Engineer: The target is a helix-turn-helix domain protein from Bacillaceae.

Target sequence: MIKLKSKIGECIETRGLKIKFVADKLGVSREQVGKWKNGKAFPRIDKLFELALLLGVKVDDLYEVIDSSDTIENEEF

Starting minibinder: SKITAEMLKEPEGQAAVLRMVFEALEKGKKGSPEAQNVLKALKELDDEAEKKVKKAFAKLLKEAKKKND

Computed backbone of the complex, before any changes:
């Protein structure tokens, strides 16, 4: 089982982008982007790659692989 | 590159396609025909296939992090 910690919020803020802009470009709601930022939802894979393209980052910059000992607020796979 | 949708039906193909897109994004090839074809195929996945692809993605990310360490 692999656990991922979302880095999406940090990547958006580092690029100086507004949540509304990201949401509009990806065709999703601001609430959905918020859930991605907070680790409450994992994007569909196509949206994840489109997000990486929009931000000019690698997809591995959007998520951190974490040890199972750090379990709160993370997606498990 | 014309085999993307068929490849996504199998776990090994899922890993291979994701690896190709992962590398294309790292090289900044966001406009390439291969990257766009893969994104189209990913958008068309049903929920069951999407779950399998997410598992393959998590494995590829772990491998990439391990390789870069």
């Amino acid at each position: 089982m692999i656990k991922l910690k979302s880095k999406i919020g940090e990547c958006i803020e580092t690029r100086g982008l507004k949540i509304k802009f990201v949401a509009d470009k990806l065709g999703v709601s601001r609430e959905q982007v918020g859930k991605w930022k907070n680790g409450k939802a994992f994007p569909r894979i196509d949206k994840l790659f489109e997000l990486a393209l929009l931000l000019g980052v690698k997809v591995d910059d959007l998520y951190e692989v974490i040890d199972s000992s750090d379990t709160i607020e993370n997606e498990e796979f | 590159s014309k085999i993307t949708a068929e490849m996504l039906k199998e776990p090994e193909g899922q890993a291979a396609v994701l690896r190709m897109v992962f590398e294309a994004l790292e090289k900044g090839k966001k406009g390439s025909p291969e990257a766009q074809n893969v994104l189209k195929a990913l958008k068309e996945l049903d929920d069951e296939a999407e779950k399998k692809v997410k598992k393959a993605f998590a494995k590829l990310l772990k491998e990439a992090k391990k390789k870069n360490d």

None of these binders has been made or tested, so every structure and binding effect here is a prediction.

What do the binder mutations K52E and N68K do together?

Analyst: They are predicted to leave binding about the same. Both sit in helix 4, where position 52 has no steady target contact either way. K68 gains a salt bridge to target D60 but lies near target K58, so attraction and repulsion may cancel. The start remains the incumbent, the design to beat.

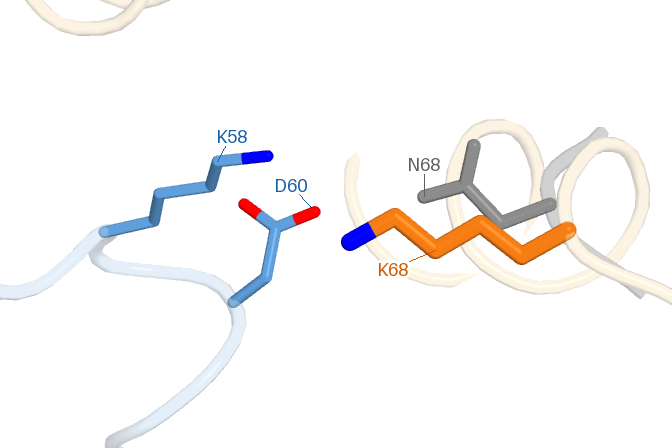
N68K near target K58 and D60, with the old side chain gray, the new one orange and target residues blue. Each close-up shows one of several predicted models, with close polar atoms joined by dashes; some don't hold up in repeat predictions, and the text doesn't count them.

Engineer: What about L61W with K65L, also in helix 4?

Analyst: This variant is predicted to diminish binding sharply. Binder L61 rests against target L4 and D60, while K65 only grazes target E64 and V65. The variant has no reliable pose. Tryptophan may be too bulky, though neither mutation is isolated.

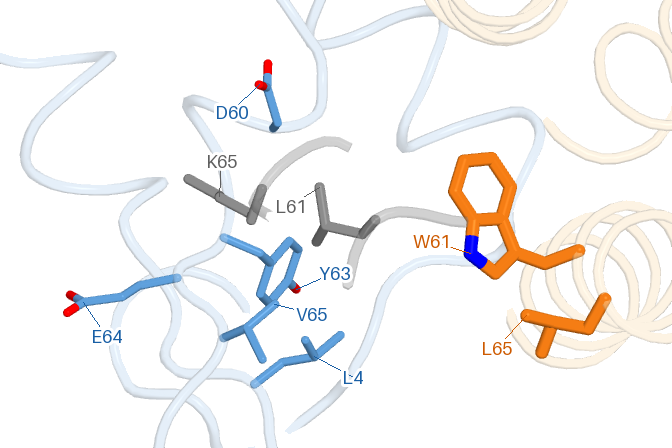
L61W and K65L, overlaid on the earlier pose, near target L4, D60, Y63, E64 and V65.

Engineer: And L45A, in the loop before helix 4?

Analyst: Predicted binding is greatly diminished, with no dependable placement on the target. Binder L45 makes a backbone hydrogen bond to target R44, which alanine could also make, so the contacts don't explain the loss. Perhaps leucine holds the loop in shape.

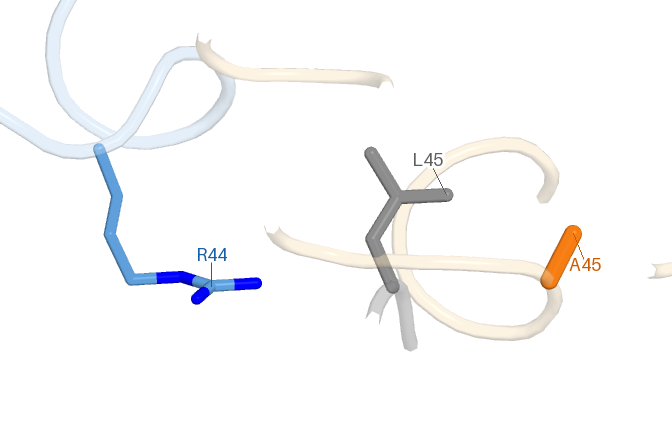
L45A, overlaid on the earlier pose, near target R44.

Engineer: Suppose it is L45N, together with L39F in helix 3?

Analyst: That too is predicted to diminish binding severely. Binder L39 lies against target F49, but the variant's pose is too uncertain to show what phenylalanine does. Given L45A, losing the loop leucine could be enough.

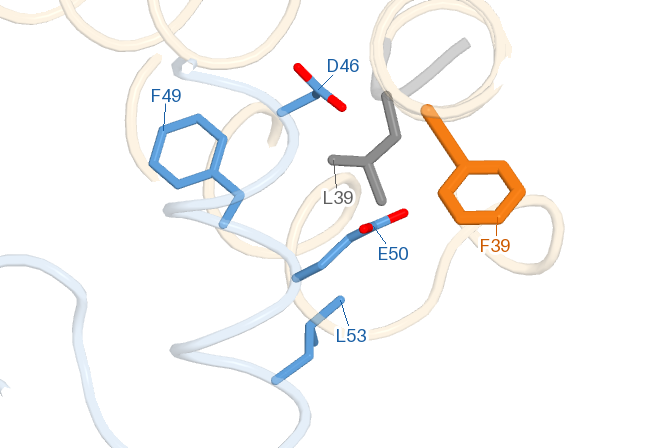
L39F, overlaid on the earlier pose, near target D46, F49, E50 and L53.

Engineer: How do E50D and L61R fare in helix 4?

Analyst: They are predicted to diminish binding greatly, leaving no trustworthy pose. Binder E50 forms a salt bridge with target R44 and a hydrogen bond to the backbone of target I45. Aspartate may be too short to reach both, while arginine brings charge to a packing position. Either could be responsible.

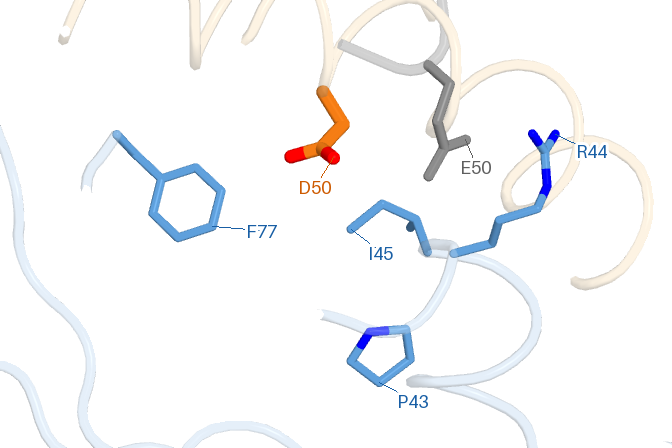
E50D, overlaid on the earlier pose, near target P43, R44, I45 and F77.

Engineer: And L61K alone?

Analyst: By itself it is predicted to diminish binding sharply, and no clear pose emerges. Lysine might seem to suit target D60, but leucine also meets the hydrophobic target L4. The tryptophan, arginine and lysine variants all fit a need for a moderately sized nonpolar side chain.

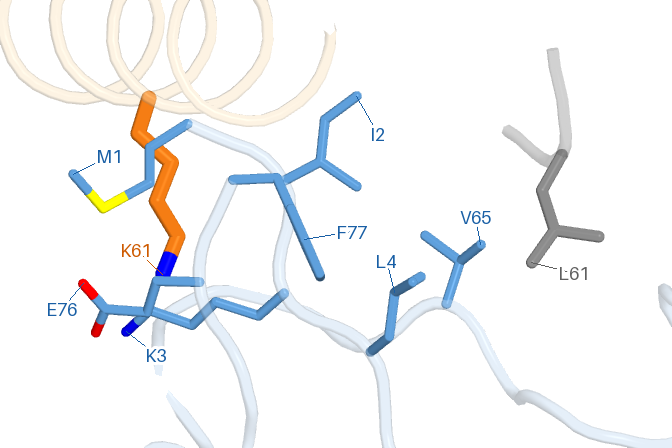
L61K, overlaid on the earlier pose, near target I2, L4, V65 and F77.

Engineer: What about K43E in helix 3 with A58G in helix 4?

Analyst: The pair is predicted to diminish binding heavily, with no settled pose. Binder K43 touches target D46 and forms a salt bridge with target E50, so glutamate would face acidic neighbors. Binder A58 meets target I2 and F77, and glycine removes its methyl group and tends to loosen helices. The effects can't be separated.

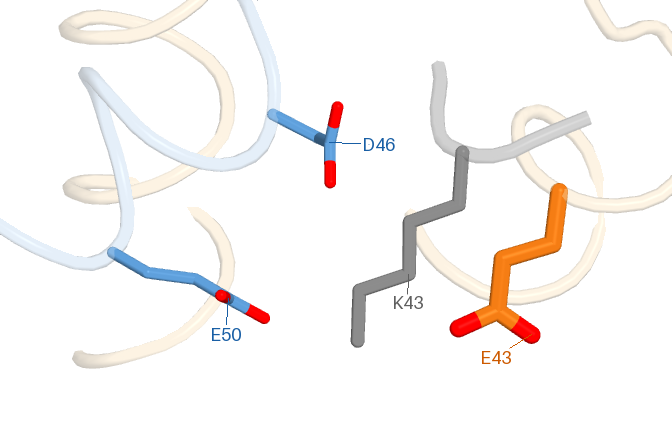
K43E, overlaid on the earlier pose, near target D46 and E50.

Engineer: What does L42K do in helix 3?

Analyst: It greatly diminishes predicted binding, and the binder can't be placed reliably. L42 sits against target I45 and D46. Burying a charge beside that isoleucine probably costs more than attraction to the aspartate repays.

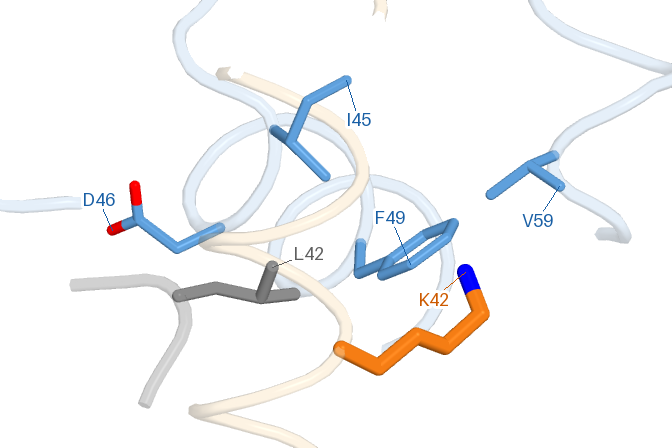
L42K, overlaid on the earlier pose, near target I45, D46, F49 and V59.

Engineer: And E50S with V53I, in helix 4?

Analyst: Together they are predicted to diminish binding steeply, with no credible pose. Both original residues touch target I45. Serine cannot keep the salt bridge to target R44, and isoleucine may crowd the site, but neither explanation is isolated.

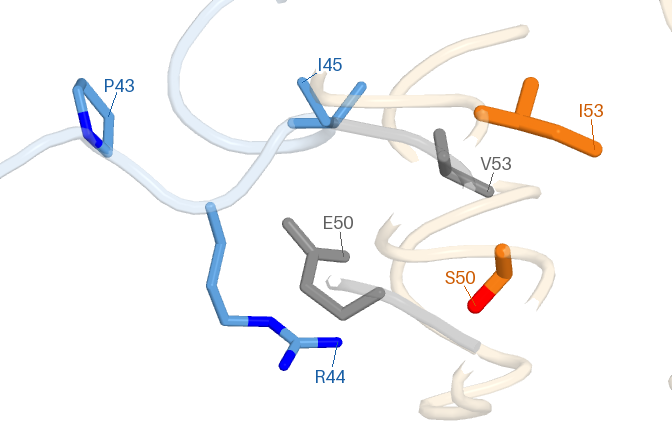
E50S and V53I, overlaid on the earlier pose, near target P43, R44 and I45.

Engineer: How about V21L, in helix 2?

Analyst: It is predicted to boost binding, and this variant becomes the incumbent. Both side chains contact target F49, but the longer leucine may fit the ring better. Elsewhere, binder L42 and K54 gain hydrogen bonds involving backbone atoms, with target R44 and F42 respectively, while binder L39 leaves target F49.

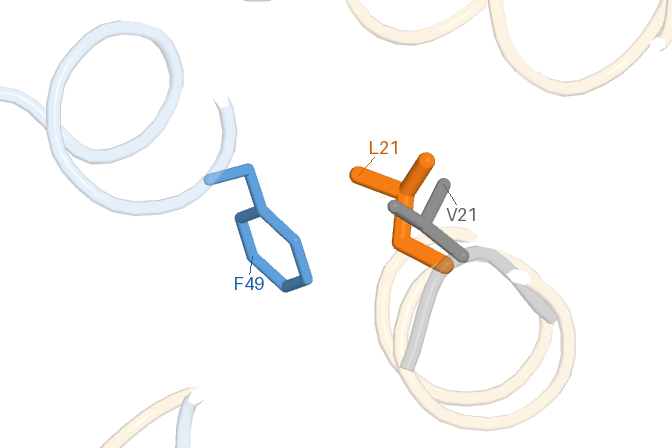
V21L beside target F49.

Engineer: On that incumbent, what does L18F do in the same helix?

Analyst: It is predicted to diminish binding, so it is dropped. Binder L18 only brushes target I45 and F49, whereas phenylalanine settles against F49. However, binder K54 loses its hydrogen bond to target F42, suggesting that the ring shifts the fit elsewhere.

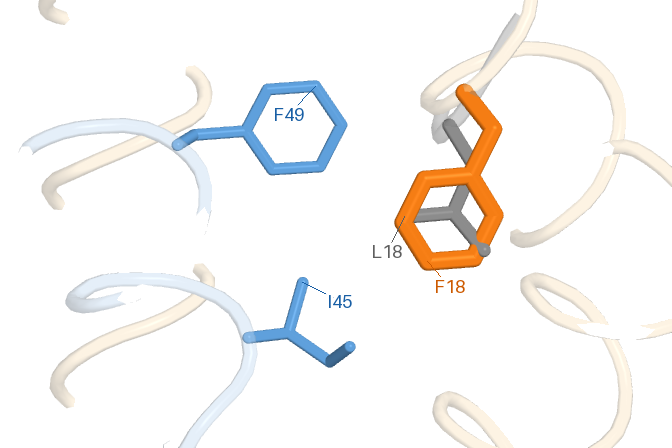
L18F beside target I45 and F49.

Engineer: And K30L, in the loop after helix 2?

Analyst: Predicted binding gets a boost, and K30L joins V21L in the incumbent. Lysine touches target L53, while leucine covers both L53 and F49, plausibly a better match for that hydrophobic patch. Binder L25 moves from target F49 toward A52 and K58, and binder L42 loses its packing against target I45 and D46.

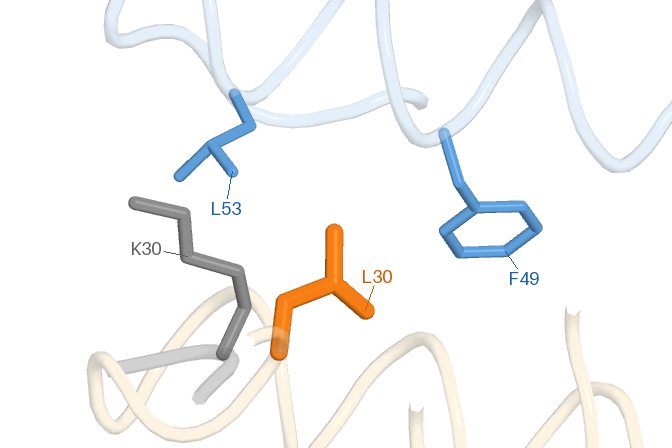
K30L beside target F49 and L53.

Engineer: What about V17A with F22Y, both in helix 2?

Analyst: They are predicted to boost binding, and both are carried forward. Position 17 makes no steady target contact before or after. Binder F22 touches target F49 and V59; tyrosine keeps V59, gives up F49 and hydrogen bonds to target D60. Its hydroxyl may help, but V17A could also contribute indirectly.

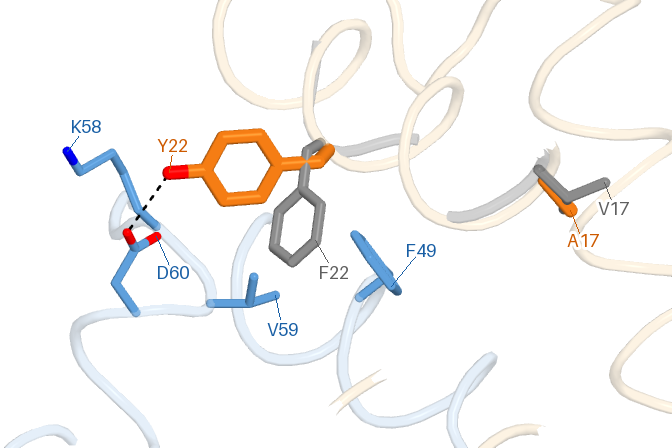
F22Y and V17A, with target F49, K58, V59 and D60.

Engineer: What happens with F57R, in helix 4?

Analyst: It is predicted to diminish binding drastically, leaving the pose unresolved. Binder F57 nestles among target L4, F42, I45, L48 and V59. That hydrophobic pocket presumably has no way to satisfy arginine's charge.

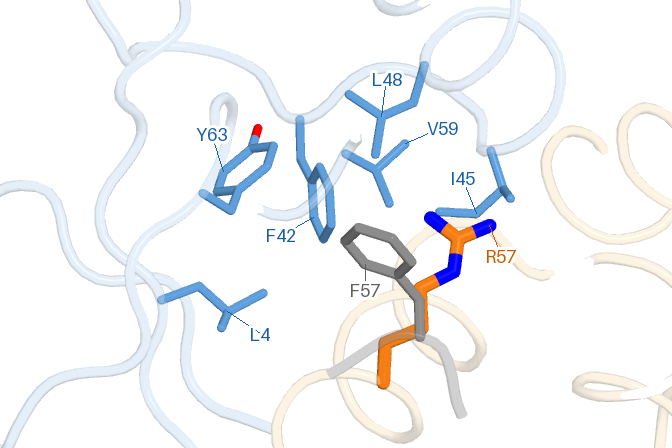
F57R, overlaid on the earlier pose, near target L4, F42, I45, L48 and V59.

Engineer: And K54D, a turn earlier?

Analyst: Predicted binding is essentially unchanged, so the incumbent stays. Aspartate keeps contact with target F42 and F77 but loses I45 and the hydrogen bond to F42's backbone. Neither that bond nor the positive charge appears essential.

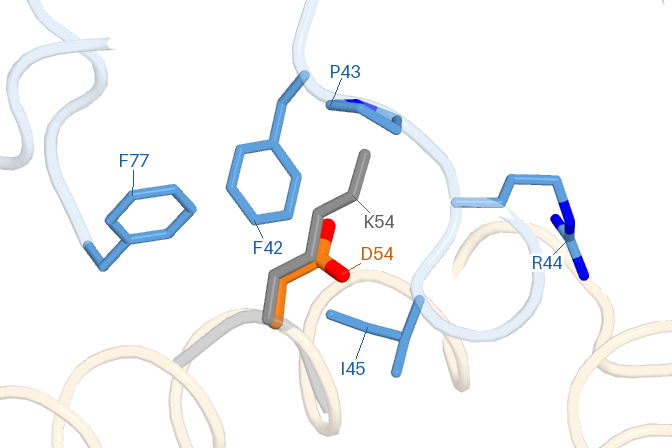
K54D beside target F42, P43, R44, I45 and F77.

Engineer: How about Y22M in helix 2 with K55M in helix 4?

Analyst: Binding is predicted to hold about level, and neither is kept. Methionine at 22 loses the hydrogen bond to target D60 but touches target F49 and V59, so nonpolar packing may compensate. Binder K55 leans on target F77, which methionine hardly reaches. The mutations could also offset each other.

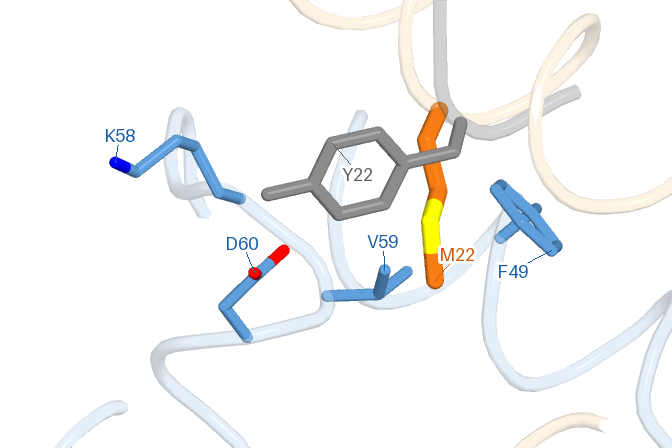
Y22M beside target F49, K58, V59 and D60.

Engineer: And L18E with L25F, in helix 2?

Analyst: This variant is predicted to diminish binding greatly. Binder L25 meets target A52, L53 and K58, and phenylalanine adds F49 and V57, yet binder F57 and L61 both lose target L4. Glutamate at 18, like leucine, only skims target I45 and F49. The ring may displace helix 4, or the charge may suit its nonpolar surroundings poorly.

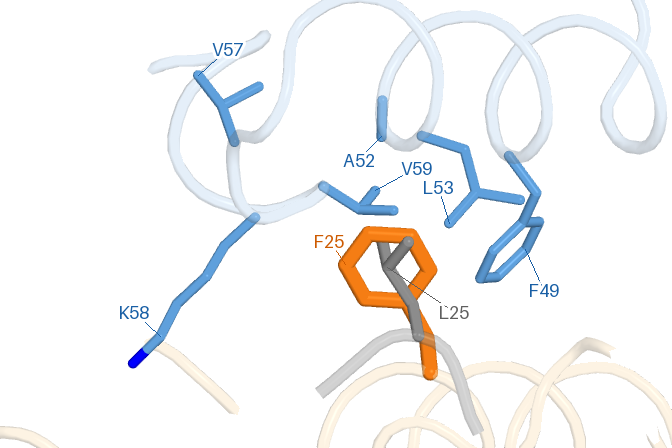
L25F beside target F49, A52, L53, V57 and K58.

Engineer: Which design is best overall?

Analyst: The incumbent carrying V17A, V21L, F22Y and K30L. Together they are predicted to boost binding greatly over the start, with a confidently modelled interface.

Its sequence: SKITAEMLKEPEGQAAALRMLYEALEKGKLGSPEAQNVLKALKELDDEAEKKVKKAFAKLLKEAKKKND

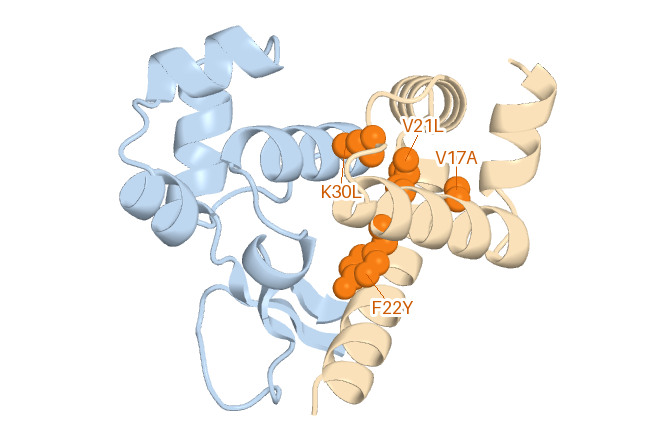
The whole final complex, with the target pale blue, the binder pale orange and side chains that differ from the start as orange spheres.

Engineer: So what does this target want from a binder?

Analyst: The predictions favor hydrophobic packing with a few polar anchors. On binder helix 4, that means phenylalanine at 57 in the pocket around target F42, I45 and L48, leucine at 61 against target L4, and probably glutamate at 50 to reach target R44. Leucines at binder 21 and 30 suit the patch formed by target F49 and L53, and those at binder 42 and 45 are best kept. Binder 22 favors a large, mostly nonpolar side chain against target V59, such as tyrosine, while binder 54 tolerates either charge.

They disfavor positive charge at binder 42, 57 and 61, and an aromatic ring at 18. Paired mutations also suggest caution with extra bulk at binder 25 or 61 and with an acid facing target D46 and E50. Added local contact is no guarantee of better predicted binding if the fit suffers elsewhere.